Mutating an antibody Fv against CutA

A lone histidine stands out in this site on the divalent-cation tolerance protein CutA, on a mostly helical surface where glutamates and arginines mix with aliphatic side chains. The structures and binding outcomes described here all come from computational prediction, and none has been measured.

The target sequence is: MPDRPVLIMVTTGGRDDAERLGEALVVERLAACCSVVPSVHSFYYWDGQLKREHEALLLVKTVESRSEAVQEYVRSHHDYELPEILQIAVEGGSPAYLKWLEDQVSQRMR

The starting Fv is: VH: QVQLVQSGAEVKKPGASVKVSCKASGYNANDLLIHWVRQAPGQGLEYMGWILVSSGWTNYAQKFQGRVTMTRDTSISTVYMEVRRLRSDDTAVYYCATISLDIDVWGQGTLVTVSS VL: DIVMTQSPSSLSASVGDRVTITCRASQNVYNFLHWYQHEPGKAPKLLIYAADNLEGGVTSRFSGSGSGTDFTLTISTLQPEDFATYYCLQSLSFPLTFGGGTKVDIK

Folding the sequences together gives this model.
């Protein structure tokens, strides 16, 4: 019955994008908390070329039932060709924190 | 609790610009995401975009990209929406609103009339 | 953009009638679908949020149902103050998009 906690990792083009998106997700109650790692270096092949990018990482703490909605929100609020979004199941954590997390993303807080 | 109060009606000529203000009052007025919506006479509601008051981050619907600018002044909890190069089909009532699962509050609307 | 197809575009009804308005989204919007009542000269008024939740202070004659792509607003017993235009709104995918509206007129 409890909605399972998940962590959604979103890579953005820079710190400002991660911060803006993270704040918006919390304001819209799609996430309980968003944390930003402001600088990451990404290496990958794209169109046959090795890319070296300075990016940021947005960590979205939410519940599984919100996961697909979070992914659509990110896609539609950011101009990405291939959104770098990964979902990780949260296998456990402090009970009080996990309870708080679920409560923050319940349907209406009124 | 939260209230949004907009500036008064405006009459403009084609080619001019208009800047509508929306003052937020109440608890955490600078933590809002403010949407802008308009309605031309005889038409439905049309979404324009939003501004996150705290950061000034904006997102504009494609139709308005390049002609609309939203800004804010957190010292007076006010956002502004400016439409440039006005045309007669920009005549509408413009609304600011909080459209969220937490709170749904709308300004009273601002009539902008564009006529030769 | 997610297209919200609202039907009917208008209807005529009598006080006491049961009125049903539908809204179809071009993609899944989950429960991020809201219903507004709009009278000329006034700001839109939220009736139903997140598909089926009645906004505080709104009469229980209004109800919402549906999820995903197909949504319905129902007015159980139409009253004189309910003659207005109704809009659905999806709030998940940017840009937010309204349905085309349903004007409810007195017969």
């Amino acid at each position: 019955m409890p909605d399972r906690p998940v962590l959604i990792m979103v890579t953005t083009g820079g710190r400002d994008d991660a911060e803006r998106l993270g704040e918006a997700l919390v304001v819209e109650r799609l996430a309980a908390c968003c944390s930003v790692v402001p600088s990451v270096h990404s290496f990958y092949y794209w169109d046959g070329q090795l890319k070296r990018e300075h990016e940021a990482l947005l960590l979205v703490k939410t519940v599984e039932s919100r996961s697909e909605a979070v992914q659509e929100y990110v896609r539609s609020h950011h101009d990405y060709e291939l959104p770098e979004i990964l979902q990780i199941a949260v296998e456990g954590g402090s009970p009080a924190y996990l309870k708080w997390l679920e409560d923050q993303v319940s349907q209406r807080m009124r | 609790q939260v209230q949004l109060v907009q500036s008064g009606a405006e009459v403009k000529k084609p080619g001019a610009s208009v800047k509508v203000s929306c003052k937020a009052s109440g608890y955490n007025a600078n933590d809002l995401l403010i949407h802008w919506v308009r309605q031309a006479p005889g038409q439905g509601l049309e979404y324009m975009g939003w501004i996150l008051v705290s950061s000034g981050w904006t997102n504009y619907a494609q139709k308005f990209q390049g002609r609309v600018t939203m800004t804010r002044d957190t010292s007076i909890s006010t956002v502004y929406m400016e439409v440039r190069r006005l045309r007669s089909d920009d005549t509408a009532v413009y609304y600011c609103a909080t459209i969220s699962l937490d709170i749904d509050v709308w300004g009273q609307g601002t009539l902008v009339t564009v006529s030769s | 953009d997610i297209v919200m197809t609202q039907s009917p575009s208008s209807l005529s009804a009598s006080v006491g009638d049961r009125v049903t308005i539908t809204c179809r989204a071009s993609q899944n919007v989950y429960n991020f679908l809201h219903w507004y009542q709009h009278e000329p000269g006034k700001a839109p008024k939220l009736l139903i949020y997140a598909a089926d939740n009645l906004e505080g202070g709104v009469t229980s004659r209004f109800s919402g149902s549906g999820s995903g792509t197909d949504f319905t607003l129902t007015i159980s017993t139409l009253q004189p103050e309910d003659f207005a235009t109704y809009y659905c709104l999806q709030s998940l995918s940017f840009p937010l998009t309204f349905g085309g509206g349903t004007k409810v007129d007195i017969k």

Numbering runs sequentially along each chain and follows no antibody scheme. At the start, heavy-chain Trp50 and light-chain Phe94 rest against that histidine, target His77. Heavy-chain CDR2 also covers target Arg20, Leu21 and Glu23, and heavy-chain CDR3 meets target Arg29. The light chain lies along the target helix from Glu68 to His77 and reaches the C-terminal tail. Each mutant is built on the current lead and compared with it, beginning with this Fv.

The first mutant has leucine in place of light-chain Gln27, a CDR1 residue that only grazes target Glu72. With this mutation included, the binder is predicted to track the current lead closely. The leucine finds no stable contact, so the position is probably too peripheral for its polarity to matter much. Gln27 stays.

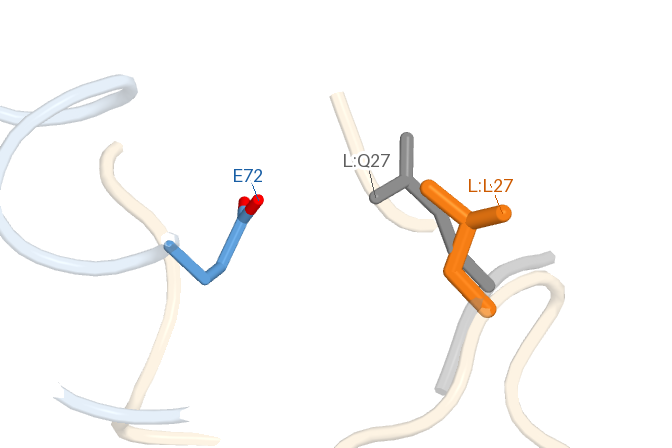
Leucine in place of light-chain Gln27 near target Glu72, with the old side chain in gray, the new one in orange and the target in blue. Each close-up shows one of several predicted models, with close polar atoms joined by dashes; the text follows the consensus of the predictions, so the two can differ.

Next is valine in place of heavy-chain Leu33, a CDR1 residue in faint contact with target Ala24, Val27 and Glu28. For predicted binding, the mutation is harmful, and it is dropped. Valine sits against target Glu28 and heavy-chain Trp57 picks up target Ala24, while light-chain Glu55 loses its salt bridge to target Arg110. Being a carbon smaller, valine may cover too little of the nonpolar patch formed by target Ala24 and Val27.

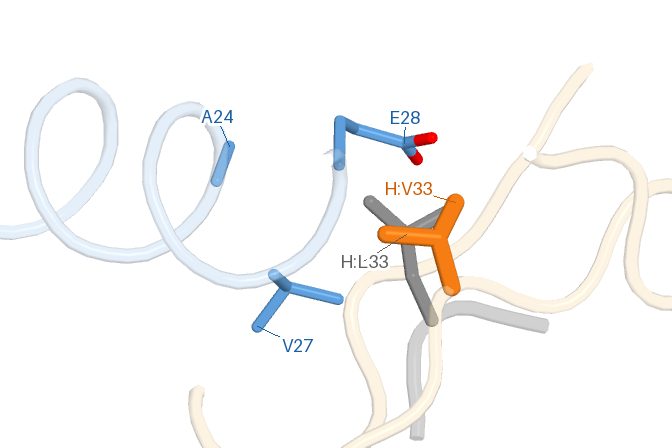
Valine in place of heavy-chain Leu33, with target Ala24, Val27 and Glu28.

Arginine in place of heavy-chain Leu52 changes a CDR2 residue that lies against target Glu23. For this binder, the modelled association is strongly disfavored relative to the current lead. No reliable bound arrangement emerges, so there are no new contacts to read. A nearby glutamate does not guarantee a salt bridge, and a long, charged side chain may simply not fit where leucine does. Leu52 is kept.

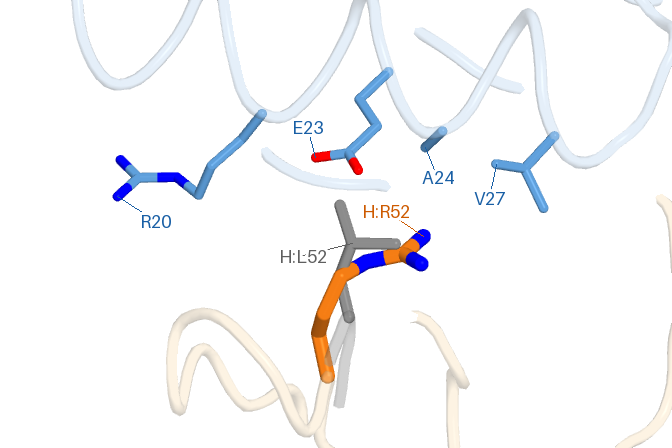
Arginine in place of heavy-chain Leu52, with target Arg20, Glu23, Ala24 and Val27.

In CDR3, asparagine goes in place of heavy-chain Asp102, which leans on target Arg29, forms a salt bridge with it and has a backbone hydrogen bond with target Arg110. In the modelled complex, this is an affinity-neutral change. Asparagine still lies against Arg29 and adds packing and backbone hydrogen bonding with target Met109, while heavy-chain Ser100 gains a backbone hydrogen bond with target Arg108. These tail contacts plausibly offset the lost charge pair. The current lead keeps Asp102.

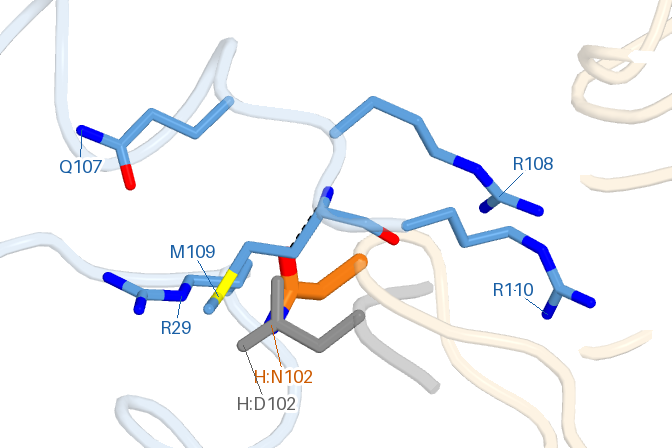
Asparagine in place of heavy-chain Asp102, with target Arg29 and Gln107 through Arg110.

Another mutant puts arginine in place of heavy-chain Leu33, the residue that skims target Ala24, Val27 and Glu28. As long as it is included, the binder is expected to underperform the current lead by a wide margin. The complex cannot be modelled with confidence, and the mutation is discarded. Burying a large charged group against alanine and valine probably costs more than the neighboring glutamate could repay.

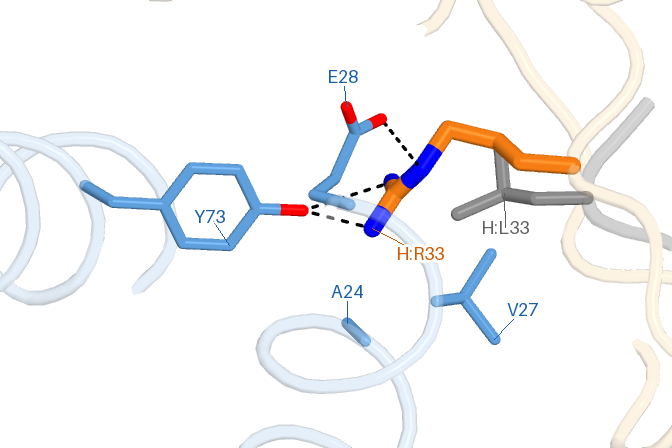
Arginine in place of heavy-chain Leu33, with target Ala24, Val27, Glu28 and Tyr73.

Glycine in place of light-chain Phe32 changes a CDR1 residue whose ring rests on target Leu30 and Ala69. For computed binding, this is very harmful, and the Fv has no dependable placement on the target. The likely reason is the loss of hydrophobic packing, although glycine may also loosen the loop. Phe32 remains.

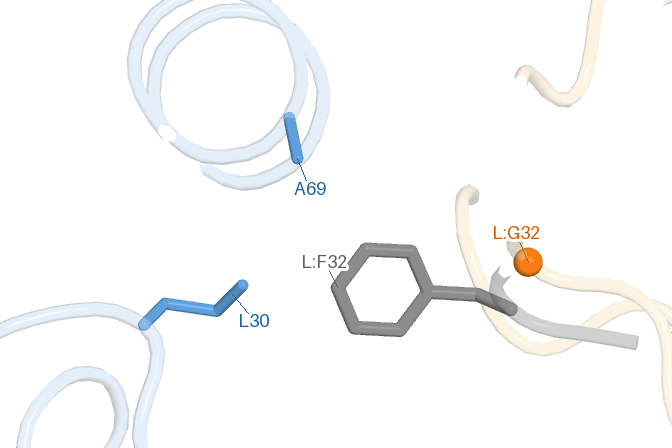
Glycine in place of light-chain Phe32, with target Leu30 and Ala69.

Next door, aspartate goes in place of light-chain Asn31, which brushes target Arg66 and Gln107. The predicted association is on par with the current lead. Aspartate does form a salt bridge with Arg66, but an ion pair at the rim may gain little more than it costs to pull water from the charges. The mutation is not carried forward.

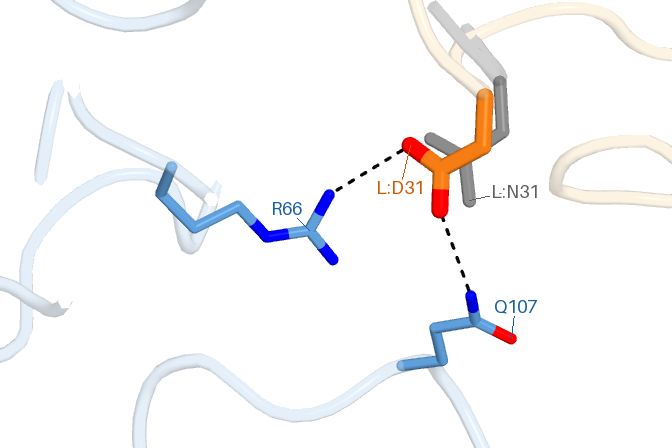
Aspartate in place of light-chain Asn31, with target Arg66 and Gln107.

Aspartate in place of light-chain Glu55 shortens a CDR2 side chain that lies against target Arg110 and forms a salt bridge with it. This variant is predicted to be affinity-neutral. The shorter acid holds no lasting contact, and heavy-chain Asp102 also loses its backbone hydrogen bond with Arg110. That suggests the target's last residue, which may well be mobile, contributes little. Glu55 stays.

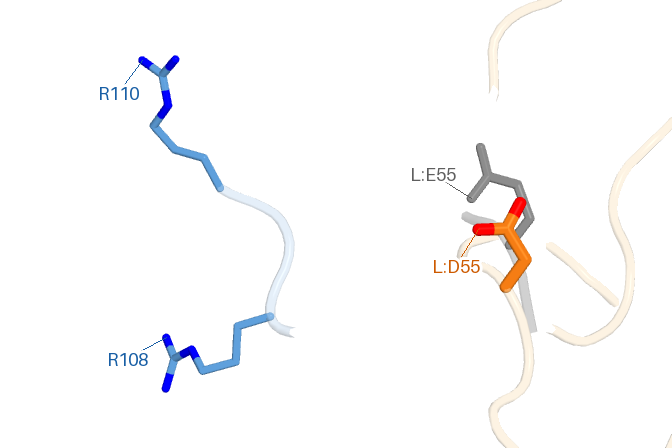
Aspartate in place of light-chain Glu55, with target Arg108 and Arg110.

In the framework, tryptophan goes in place of light-chain Tyr49, which sits against target Arg108. With tryptophan included, the binder is expected to stay close to the current lead. The larger ring rests on the same arginine, and heavy-chain Ser100 gains contact with target Glu28. Extra aromatic surface seems to buy little beside the tail, and Tyr49 is retained.

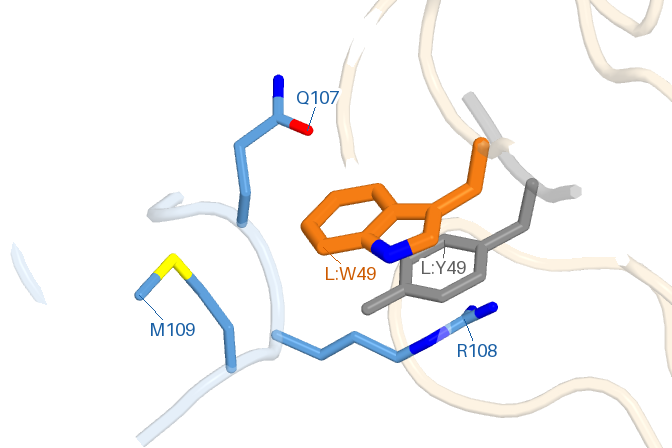
Tryptophan in place of light-chain Tyr49, with target Gln107, Arg108 and Met109.

Isoleucine in place of heavy-chain Leu33 moves the branch point of a side chain that only just reaches target Ala24, Val27 and Glu28. For predicted binding, the mutation is beneficial, and this mutant becomes the current lead. Isoleucine settles against all of those residues. The patch appears to select for shape as well as nonpolar character: valine has the beta branch but less reach, leucine has the volume but branches farther out, and arginine is long and charged.

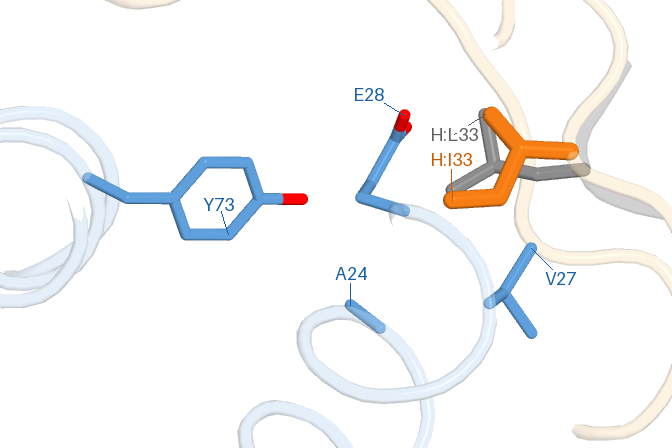
Isoleucine in place of heavy-chain Leu33, with target Ala24, Val27, Glu28 and Tyr73.

On that background comes serine in place of light-chain Tyr30, a CDR1 residue that lies along target Glu68 and hydrogen bonds to it. The modelled association is level with the current lead. Serine makes no persistent contact, so the tyrosine's interactions apparently bring little net gain, perhaps because water serves the glutamate about as well. Serine is not adopted.

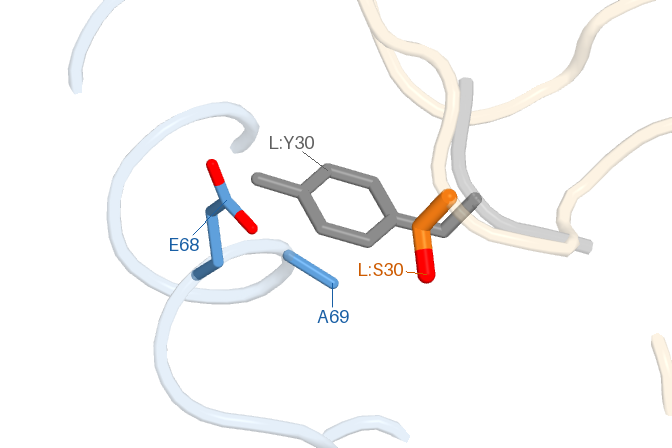
Serine in place of light-chain Tyr30, with target Glu68 and Ala69.

Asparagine in place of heavy-chain Ser54 alters a CDR2 residue that hydrogen bonds to target Glu23. In the computed complex, the change is neutral for affinity. Asparagine bonds to the same glutamate, so either small polar side chain seems able to do the job. Ser54 stays.

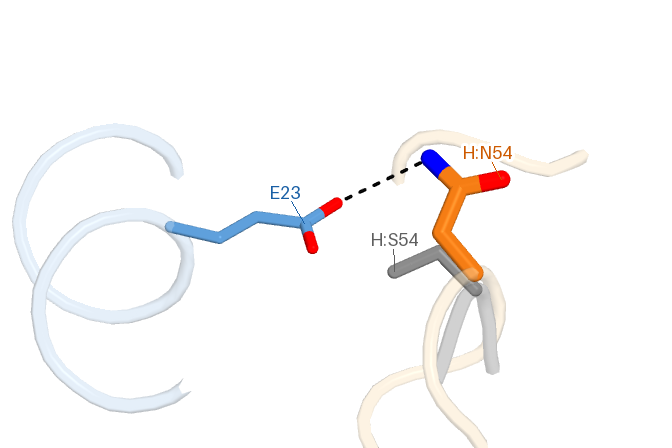
Asparagine in place of heavy-chain Ser54, with target Glu23.

Then comes tryptophan in place of light-chain Leu54, a CDR2 residue with no consistent target contact. With this mutation, the binder is predicted to perform much like the current lead. Tryptophan does not engage the target either, and added bulk presumably offers nothing without a surface to meet. Leu54 is kept.

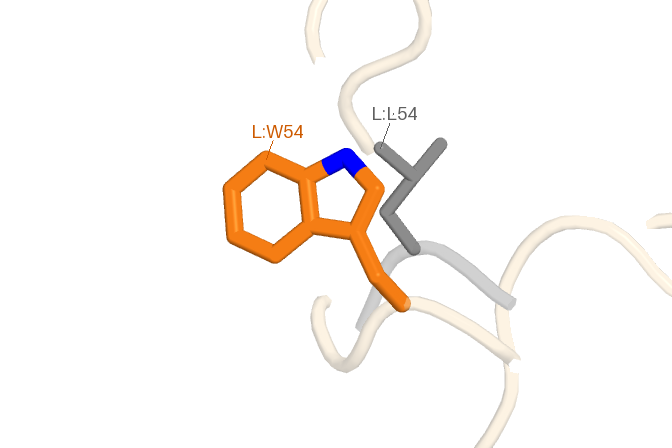
Tryptophan in place of light-chain Leu54, with no target residue close enough to be drawn.

Asparagine in place of heavy-chain Asp102 now appears alongside heavy-chain Ile33. Here too, the aspartate has packing and a salt bridge with target Arg29 and a backbone hydrogen bond with target Arg110. For predicted binding, the mutation is harmful on this background, so Asp102 stays. Asparagine again touches Arg29 without the salt bridge and gains packing and backbone hydrogen bonds with target Met109, while light-chain Glu55 pairs with target Arg108. The bond gained earlier by heavy-chain Ser100 is not gained this time, so compensation may be less complete, but the contacts do not clearly explain the difference.

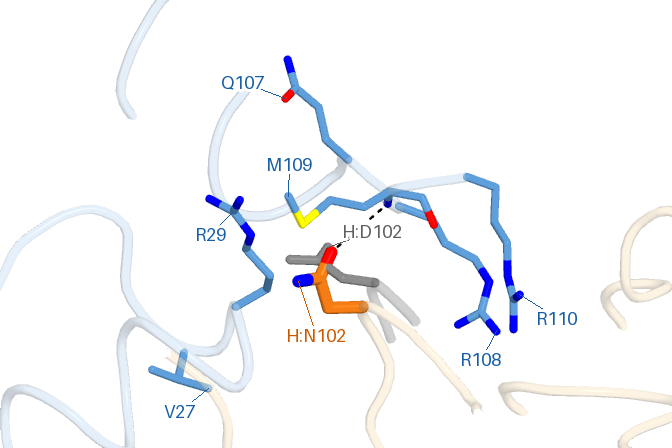
Asparagine in place of heavy-chain Asp102, with target Val27, Arg29 and Gln107 through Arg110.

Leucine in place of light-chain Tyr30 replaces the ring that lies on target Glu68 and hydrogen bonds to it. For this binder, the predicted association is favored over the current lead, and the mutation is carried forward. Leucine fits against target Glu68 and Ala69, and across the interface heavy-chain Trp57 and Asn59 close in on target His77. Since serine also gives up the ring and gains nothing, the benefit probably comes from compact nonpolar packing, perhaps with a small shift in how the Fv sits.

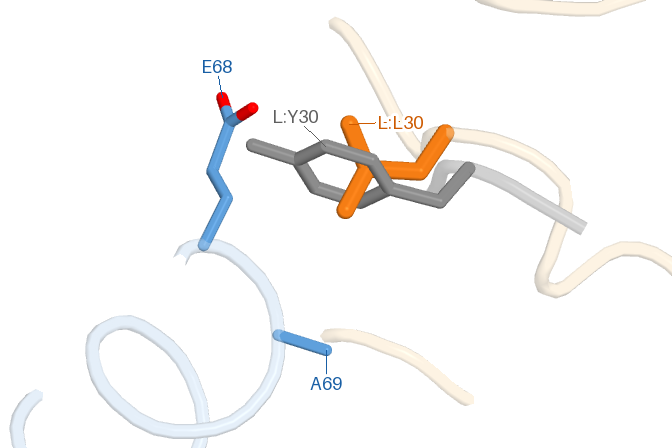
Leucine in place of light-chain Tyr30, with target Glu68 and Ala69.

Histidine in place of light-chain Tyr49 changes the framework ring that rests on target Arg108. In the modelled complex, this variant is affinity-neutral. Histidine keeps no stable contact, and heavy-chain Leu101 takes over from heavy-chain Asp102 in packing against target Arg29. With tyrosine, tryptophan and histidine faring alike, this contact with the tail looks dispensable. Tyr49 remains.

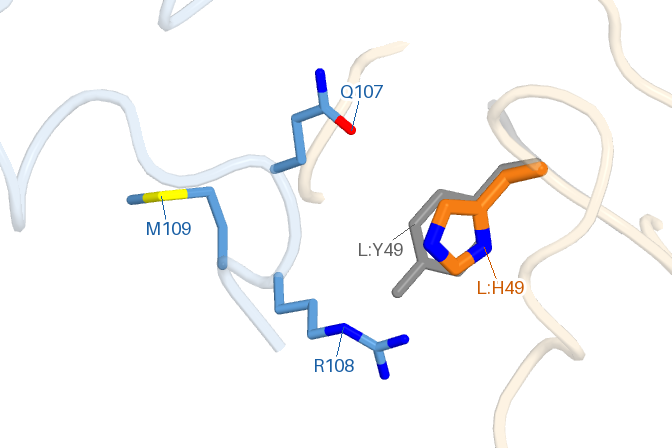
Histidine in place of light-chain Tyr49, with target Gln107, Arg108 and Met109.

The best design overall carries isoleucine in place of heavy-chain Leu33 and leucine in place of light-chain Tyr30. It is predicted to bind far better than the starting Fv, and its interface is modelled with confidence.

Its sequence is: VH: QVQLVQSGAEVKKPGASVKVSCKASGYNANDLIIHWVRQAPGQGLEYMGWILVSSGWTNYAQKFQGRVTMTRDTSISTVYMEVRRLRSDDTAVYYCATISLDIDVWGQGTLVTVSS VL: DIVMTQSPSSLSASVGDRVTITCRASQNVLNFLHWYQHEPGKAPKLLIYAADNLEGGVTSRFSGSGSGTDFTLTISTLQPEDFATYYCLQSLSFPLTFGGGTKVDIK

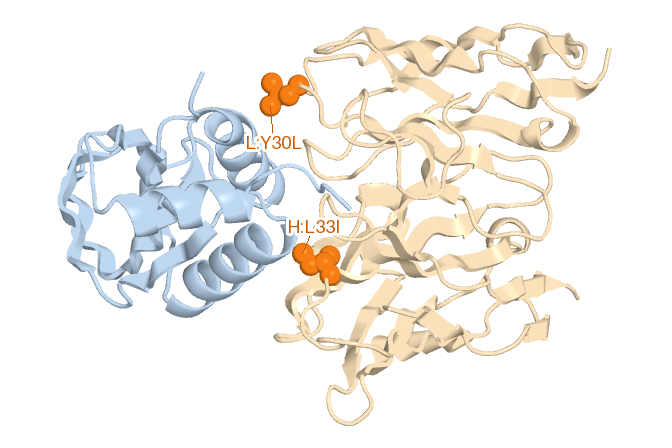
The whole final complex, with the target in pale blue, the binder in pale orange, and heavy-chain Ile33 and light-chain Leu30 as orange spheres.

Against this target, the predictions favor well-fitted nonpolar side chains. That means isoleucine at heavy-chain 33 over target Ala24, Val27 and Glu28, and leucine at light-chain 30 over target Glu68 and Ala69. They also favor keeping light-chain Phe32 on target Leu30 and Ala69, and heavy-chain Leu52 on target Glu23. Among polar positions, aspartate is the safer choice at heavy-chain 102, opposite target Arg29, while serine or asparagine serves at heavy-chain 54.

The modelled interface also includes heavy-chain Trp50, Trp57 and Asn59 and light-chain Phe94 around target His77, plus light-chain Leu92 and Ser93 at target Glu72, although no mutant tests them. Heavy-chain Asp31 sits near the like charge of target Glu23, a possible liability that is also untested.

The predictions disfavor arginine at heavy-chain 33 or 52, valine at heavy-chain 33 and glycine at light-chain 32. They give little reward for an extra salt bridge at the rim or for light-chain changes beside the target's tail, and favor refining hydrophobic shape against the helices first.